The target is a lipoprotein from Acinetobacter, possibly a single domain of it: MKKKSFFTTSFLIYFLLIACTEKSKSEVEVIRNDNVNSIFTENGFGGVEVNQRINDEFIEIENSRVDNCFFAKNRKIKSDVDFQVLNNKISVISSNQLGVSTNLGIKVGDEESKIYEKYKNSVIDKKINPYGESQNDYSIIIWNHDKTKGTRYDIESKKIIGIKVGDTNLTLMEGCA

The starting design is a 76-residue minibinder: MKRFRIRLRPKQVFSDFPKAYRKILEIIEEYKKEYGVDDDDDEDSVIVTEEDVERFFNYFARKGFPLRKLFKLEEV

A model of the two together, with the target as the first chain:
């Protein structure tokens, strides 16, 4: 009867080795992919660019279409990101997901003051939200040099609640409306 | 008599201002209560007669939401 404990020890060692290998690979791959592919740049998000033509990876959001404008998800992007499509081209890319960041390290959830730290040498364009409850509900837009593309930070109660990048349609508060 | 469903477009159309979207949902509920609308349990739509379409949009304009394209209008 005491020889069964030796057999049980061998089974546990084998089981532990398999579990460790699987966990290590899965955790590393998931963490890397999420972190690398989850940032805004002035030109896009996750390899999708402003003014890029749409393809079959984009899925239209039901009831979002007005004329030649609609909102879409991309099935290969894990982050909660919306794509405004105008005339079959990506016009604005947006996210409200906590922790989504720009390449300057500004994140959804950060204090508004981080914008002024990172953009202290830039012209900042502030747009009041016409549907906001107070003067503290607005957007901050930083345009590129030729003013064809910009980065937008949506502010609520001195916190960044959303990040967008886009072309000149970036200033629209009603999206496709 | 023709009837229409007036449906609020999805929140993505409102450019990520959740307070505005929720406020509009509250105004839809207030409209239904004020005018005795007895439709299905869709919080984001109302069924009205053709005659009442202008009343609906005027109600929203008075509440500070004058853009009709915030809604999708479908004959039912």
């Amino acid at each position: 009867m005491k020889k069964k404990s030796f057999f049980t020890t061998s089974f546990l060692i084998y089981f532990l080795l398999i579990a460790c290998t699987e966990k290590s690979k899965s955790e590393v791959e998931v963490i890397r992919n999420d972190n690398v592919n989850s940032i805004f740049t002035e030109n896009g998000f996750g390899g999708v660019e402003v003014n890029q033509r749409i393809n079959d990876e984009f899925i239209e959001i039901e009831n979002s279409r007005v004329d030649n404008c609609f909102f879409a998800k991309n099935r290969k992007i894990k982050s909660d990101v919306d794509f405004q499509v105008l005339n079959n081209k990506i016009s604005v890319i947006s996210s409200n997901q906590l922790g989504v960041s720009t390449n300057l390290g500004i994140k959804v959830g950060d204090e508004e003051s981080k914008i002024y730290e990172k953009y202290k040498n830039s012209v900042i364009d502030k747009k009041i939200n016409p549907y906001g409850e107070s003067q503290n509900d607005y957007s901050i837009i930083i345009w590129n040099h030729d003013k064809t593309k910009g980065t937008r930070y949506d502010i609520e109660s001195k916190k960044i609640i959303g990040i967008k990048v886009g072309d000149t349609n970036l200033t629209l508060m009603e999206g496709c409306a | 008599m023709k009837r229409f469903r007036i449906r609020l477009r999805p929140k993505q159309v409102f450019s990520d201002f959740p307070k505005a979207y929720r406020k509009i949902l509250e105004i839809i509920e207030e409209y239904k209560k004020e005018y005795g609308v007895d439709d299905d349990d869709d919080e984001d739509s109302v069924i009205v007669t053709e005659e009442d379409v202008e009343r609906f949009f005027n109600y929203f304009a008075r509440k500070g939401f004058p853009l009709r394209k915030l809604f999708k209008l479908e004959e039912v």

The site combines target strands, bearing Phe71, Asp82, Arg152, Asp154, Glu156, Ile161 and Lys164, with loops spanning Ile61–Val66, Asn129–Tyr131 and Met173–Ala177. The binder lays its Arg9–Phe17 loop across this surface, supported by the start of its first helix and by residues from Phe65 to Lys72. All structures and outcomes described here are computed predictions, and binding has not been measured. Each candidate is made from, and compared with, the working design, initially the starting sequence.

P10H/S15L/L70Y is predicted to destabilize the complex greatly. In the working design, binder Pro10 rests against target Ile61, Asn63 and Ser64, the backbone of binder Ser15 hydrogen-bonds to target Lys164, and binder Leu70 meets target Glu174. The candidate cannot be placed reliably, so the loss cannot be traced to any one contact.

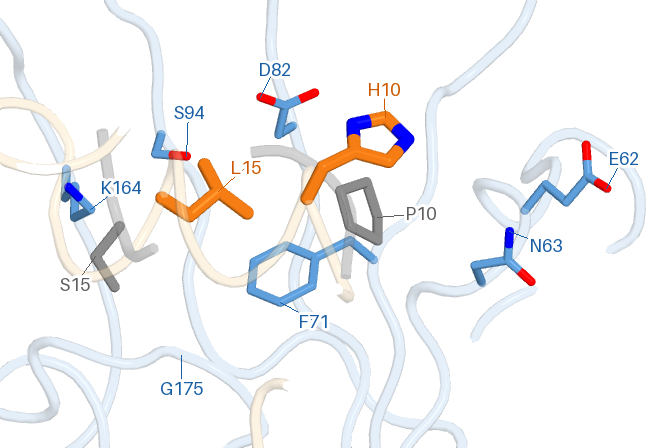
S15L and P10H laid onto the earlier pose near target Asn63, Asp82 and Lys164, with old side chains gray, new ones orange and target residues blue. The close-ups each come from a single predicted structure, whose polar contacts are dashed; the text counts only contacts that most of the models share.

For R9K/F17Y, the prediction is also a large destabilization. Binder Arg9 hydrogen-bonds to the backbone of target Asn63 and Arg65, while binder Phe17 lies against target Asn129, Asp154 and Met173. Lysine lacks arginine's branched hydrogen-bonding group and tyrosine adds a hydroxyl, but the modelled arrangement is too uncertain to show which matters.

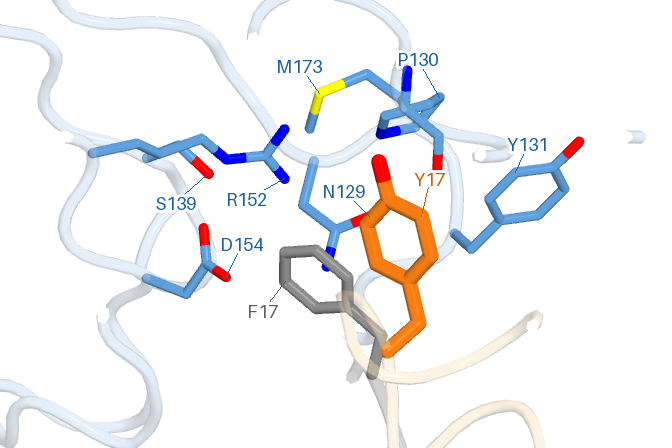
F17Y beside target Asn129, Tyr131, Asp154 and Met173.

V13S/K19Q/L70Y is expected to destabilize the complex severely. It removes the nonpolar side chain that binder Val13 sets against target Ser64 and Phe71, removes the charge that pairs binder Lys19 with target Glu156, and enlarges the residue beside target Glu174. No dependable binding geometry emerges to separate these effects.

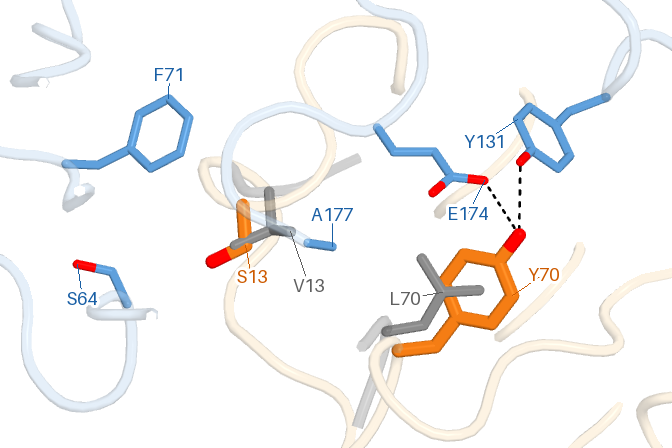
V13S and L70Y with target Ser64, Phe71, Tyr131 and Glu174.

D16G/I27L is predicted to stabilize the complex greatly and becomes the working design. Asp16, in the binder loop, forms a salt bridge with target Lys164 but also sits near the negative charge of target Asp154. Glycine only grazes this patch, and binder Lys19 gains contact with target Glu133. Relief of charge repulsion, or added backbone freedom, plausibly outweighs the lost salt bridge. Position 27, in the binder's first helix, has no persistent target contact with either side chain, though an indirect contribution remains possible.

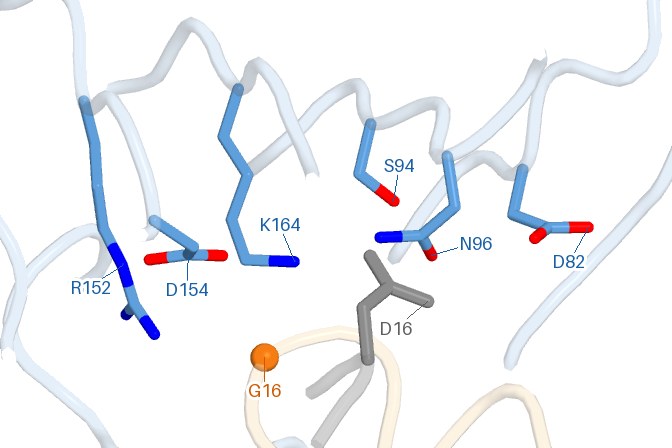
D16G among target Arg152, Asp154 and Lys164.

With S15K/L70Y, the computed complex is strongly destabilized. Binder Ser15 now hydrogen-bonds to target Lys164 and, through its backbone, to target Asn96; lysine trades these bonds for a salt bridge with target Asp82. Binder Tyr70 adds a hydrogen bond to target Tyr131, while binder Lys69 loses its packing against target Val66 and its salt bridge with target Asp67. The new interactions apparently fail to compensate for the old.

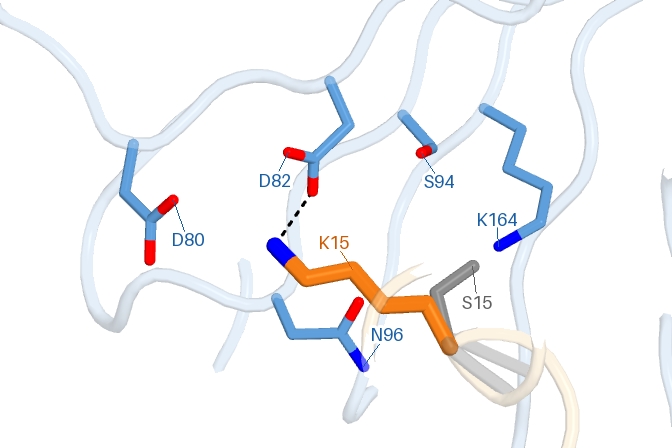
S15K near target Asp82, Asn96 and Lys164.

P10L alone is predicted to destabilize the complex by a wide margin. Where the binder's proline touches target Ile61, Asn63 and Ser64, leucine reaches only Ile61. Binder Arg9 also loses its bond to the target Asn63 backbone, and binder Val13 and Lys69 part from target Phe71 and Val66, respectively. Proline's ring restricts the backbone, and it probably holds the loop in a shape that positions its neighbours.

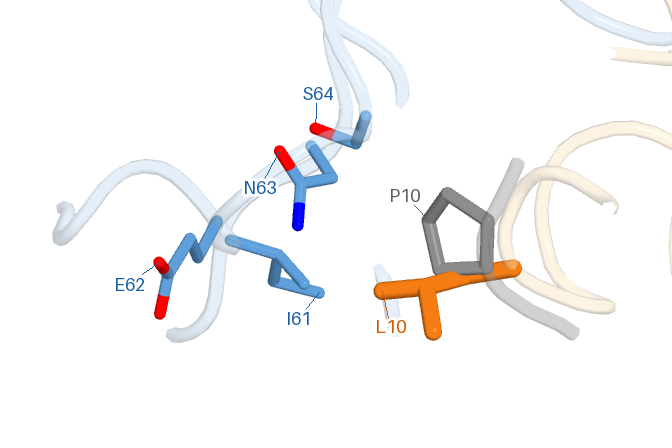
P10L against target Ile61, Asn63 and Ser64.

P18R destabilizes the modelled complex. At the start of the binder's first helix, both proline and arginine contact target Ile161, so the contacts do not explain the difference. Proline often suits the first turn of a helix and may serve a structural role here.

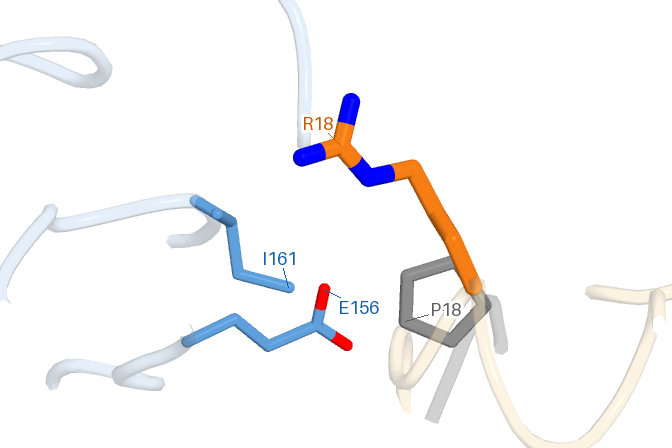
P18R beside target Glu156 and Ile161.

F14L is predicted to stabilize the complex and is carried forward. In the binder loop, Phe14 has no lasting partner on the target, whereas leucine settles against target Tyr131. Binder Leu67 gains contact with target Ala177, and binder Lys19 leaves target Glu133. The smaller aliphatic side chain seems to fit beside the tyrosine more readily than a rigid ring does.

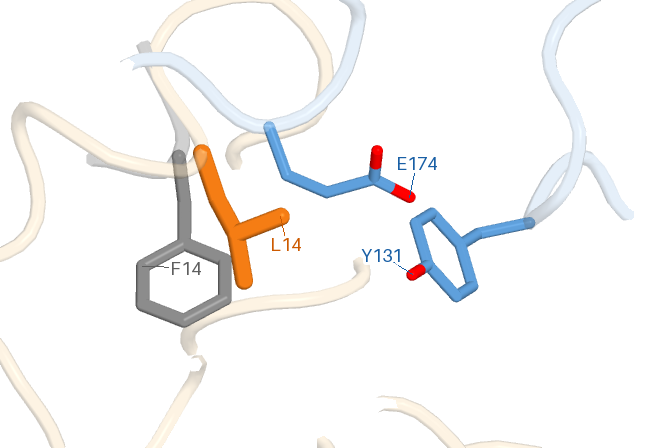
F14L with target Tyr131 and Glu174.

V13F/D38F/L67N brings further predicted stabilization, and all three substitutions enter the working design. Binder Val13 at this stage leans on target Glu174; phenylalanine instead reaches target Ser64, Val66, Phe71, Cys176 and Ala177, keeping the backbone hydrogen bond to target Gly175. Binder Asn67 hydrogen-bonds to target Glu174 but gives up leucine's contact with Ala177, and binder loop position 38 remains without a steady target contact. Binder Arg9 and Lys69 lose packing with target Val66, as does binder Pro18 with target Glu156. Filling a largely nonpolar pocket and giving the glutamate a polar partner could both help, but neither effect is isolated.

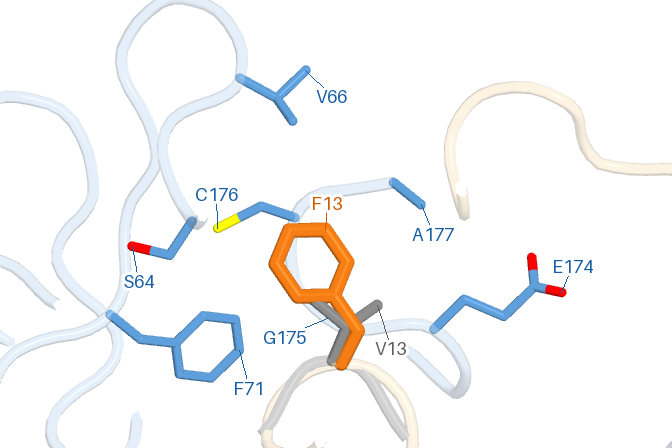
V13F among target Ser64, Val66, Phe71, Cys176 and Ala177.

G64E leaves predicted stability essentially unchanged and is not retained. This binder loop position only brushes target Tyr131 as either glycine or glutamate, so the added charge probably lies too far out to matter.

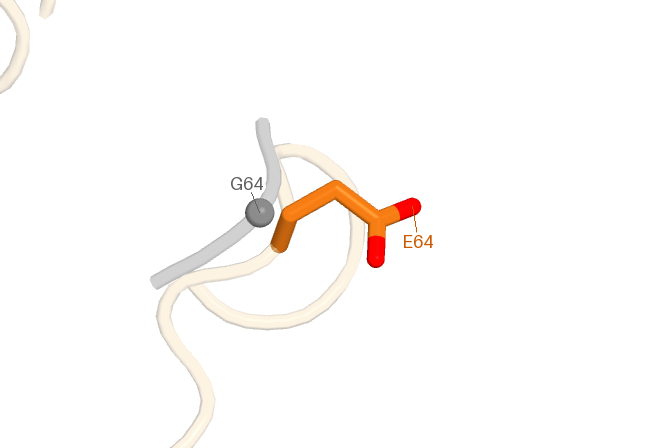
G64E, with no target residue near enough to be drawn.

F17W/K69L is predicted neither to stabilize nor to destabilize the complex appreciably, and the working design stands. Binder Phe17 contacts target Asn129, Pro130, Tyr131 and Met173; tryptophan hydrogen-bonds to Asn129 and keeps Met173 but loses the others. Binder Leu69 adds target Val66 to the existing Ala177 contact, and binder Lys19 forms a salt bridge with target Glu133. Gains and losses may cancel.

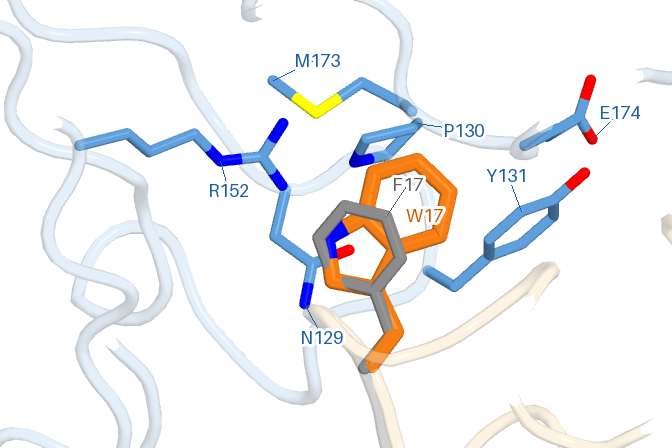
F17W near target Asn129, Pro130, Tyr131 and Met173.

F17I is likewise neutral in the prediction and is set aside. The binder's isoleucine keeps target Asn129 and Tyr131 but no longer reaches Pro130 or Met173, while binder Lys19 pairs with target Asp137. An aromatic ring thus appears dispensable at this position.

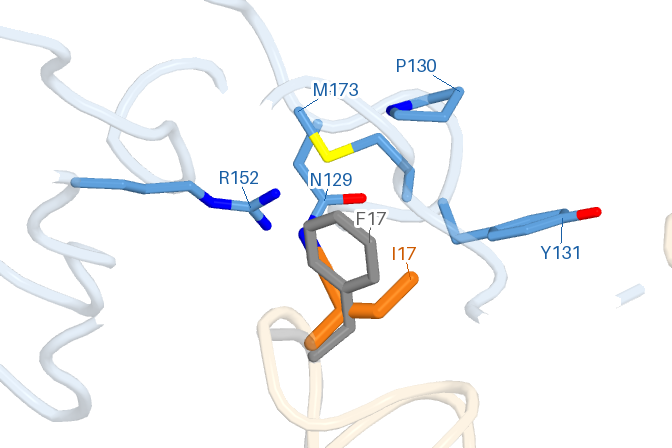
F17I near target Asn129, Tyr131 and Met173.

Computed stability also holds steady with Q12E/S15T/F17V, which is not adopted. Binder Glu12 preserves glutamine's packing against target Ile61, Phe71 and Asp82, but replaces a hydrogen bond to Asp82 with an unfavorable pairing of charges. Binder Thr15 retains serine's bonds to target Asn96 and Lys164 and adds packing against Asn96, consistent with a site suited to a small hydroxyl side chain. Binder Val17, like isoleucine, touches target Asn129 and Tyr131.

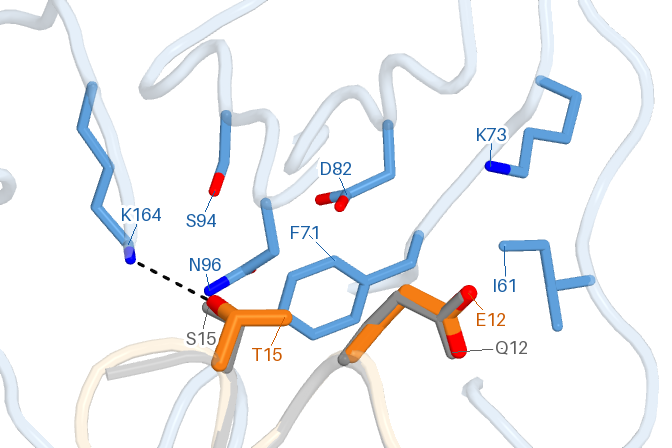
Q12E and S15T with target Phe71, Asp82, Asn96 and Lys164.

P10I/L70Y is predicted to destabilize the complex sharply. Binder Ile10 exchanges target Asn63 for Phe71, and binder Tyr70 hydrogen-bonds to target Tyr131 and extends to Ala177. Along the binder loop, Arg9 loses its bond to the target Asn63 backbone, Gln12 leaves target Ile61, and Ser15 shifts from target Asn96 toward Arg152 and Met173. The resemblance to P10L suggests that losing proline disturbs the loop, although the tyrosine may share responsibility.

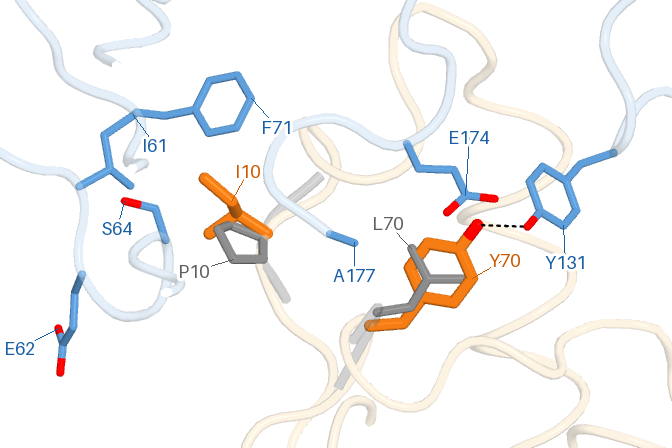
P10I and L70Y with target Ile61, Phe71, Tyr131 and Glu174.

R9M/F13R/S15Y gives a large predicted destabilization. Binder Met9 cannot reproduce arginine's hydrogen bonds to the target backbone, and binder Arg13 bonds to target Gly175 but abandons the pocket that phenylalanine fills. Binder Tyr15 makes extensive new contacts, including hydrogen bonds to target Gln84 and the Asn169 backbone. Meanwhile, binder Pro10 loses target Ile61, and binder Phe17 moves from target Pro130 and Tyr131 toward Asp154. Rich contacts at one position seem unable to offset disruption along the loop.

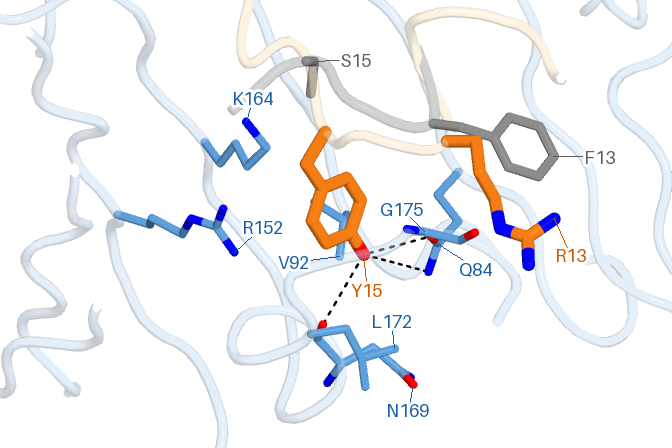
S15Y and F13R among target Gln84, Lys164, Asn169 and Gly175.

G16H/K72N is expected to destabilize the complex. Where binder Gly16 makes only glancing contact, histidine presses against target Arg152, Asp154 and Met173 and bonds to the Met173 backbone, while neighbouring binder Phe17 loses target Pro130 and Met173. In the binder's third strand, Asn72 keeps lysine's hydrogen bond to target Asn63 but not its packing. Crowding at position 16 is a plausible cause, though the shorter side chain at 72 may contribute.

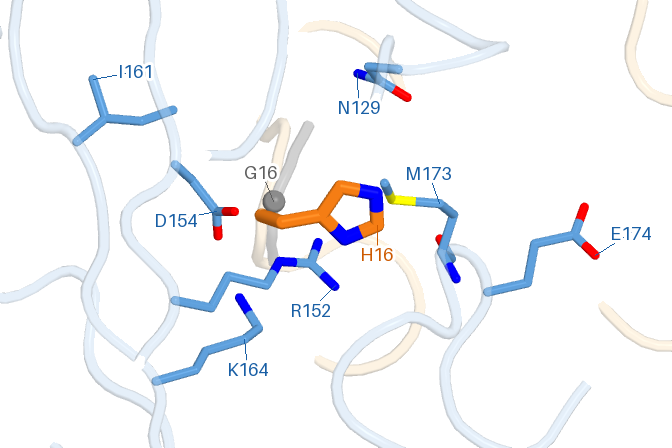
G16H beside target Arg152, Asp154 and Met173.

For R9S/Q12R/S15K, the modelled complex is greatly destabilized. Each replaced binder residue makes hydrogen bonds in the working design: Arg9 to the backbone of target Asn63 and Arg65, Gln12 to target Asp82, and Ser15 to target Asn96 and Lys164. The candidate has no trustworthy placement, which suggests that positive charge near target Asp82 is not enough to replace this network.

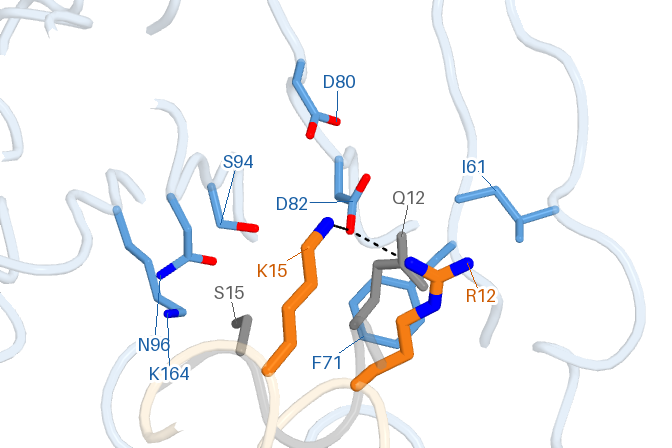
Q12R and S15K near target Phe71, Asp82, Asn96 and Lys164.

Q12I/F13S/K72Q is predicted to destabilize the complex strongly. Binder Ile12 loses target Ile61 and the hydrogen bond to Asp82, binder Ser13 scarcely reaches the pocket around target Phe71, and binder Gln72 touches target Asn63 without hydrogen-bonding to it. Binder Ser15 also exchanges its bonds to target Asn96 and Lys164 for one to Arg152. The emptied pocket and the lost polar contacts are both likely contributors.

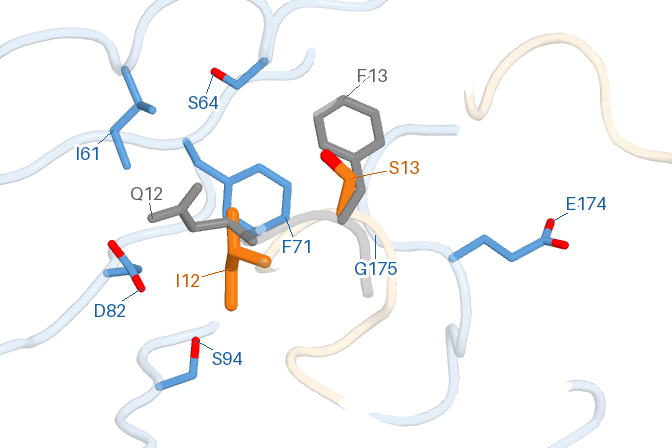
F13S and Q12I with target Ile61, Phe71, Asp82 and Gly175.

The best design overall carries V13F/F14L/D16G/I27L/D38F/L67N. Its interface is modelled with confidence, and its complex is predicted to be far more stable than that of the starting design.

Its sequence is: MKRFRIRLRPKQFLSGFPKAYRKILELIEEYKKEYGVFDDDDEDSVIVTEEDVERFFNYFARKGFPNRKLFKLEEV

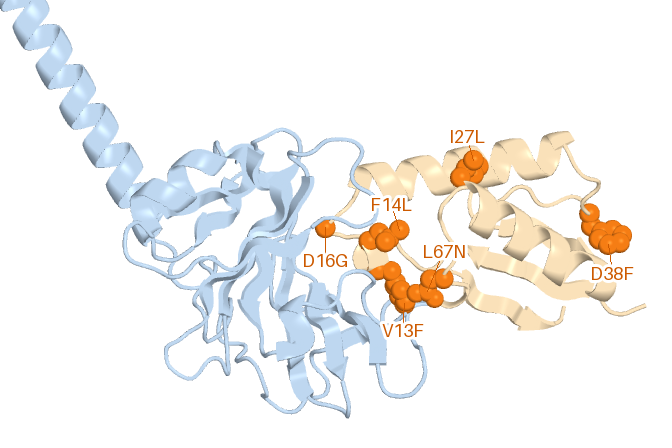
The final complex, with the target pale blue, the binder pale orange and side chains that differ from the start as orange spheres.

The predictions favor an interface carried by binder residues 9 to 17. Arg9 bonds to the target backbone, Pro10 appears to set the loop's shape, and Gln12 lies over target Ile61, Phe71 and Asp82. Position 13 appears best served by a nonpolar side chain, with phenylalanine filling the pocket by target Val66 and Phe71, and position 14 by leucine against target Tyr131. Serine or threonine suits position 15, glycine suits position 16 beside target Asp154, and position 17 accepts hydrophobic residues of varied size. Outside this loop, binder Pro18 rests on target Ile161, binder Asn67 and Leu70 engage target Glu174, and binder Lys72 bonds to target Asn63.

The clearest changes to avoid are P10L and P18R, each unfavorable on its own. Evidence from combined substitutions also argues against replacing Arg9 and against a polar residue at 13, a large one at 15, aspartate or histidine at 16, and tyrosine at 70. Across these candidates, the predictions generally favor preserving the fit of the whole loop over adding contacts that displace it.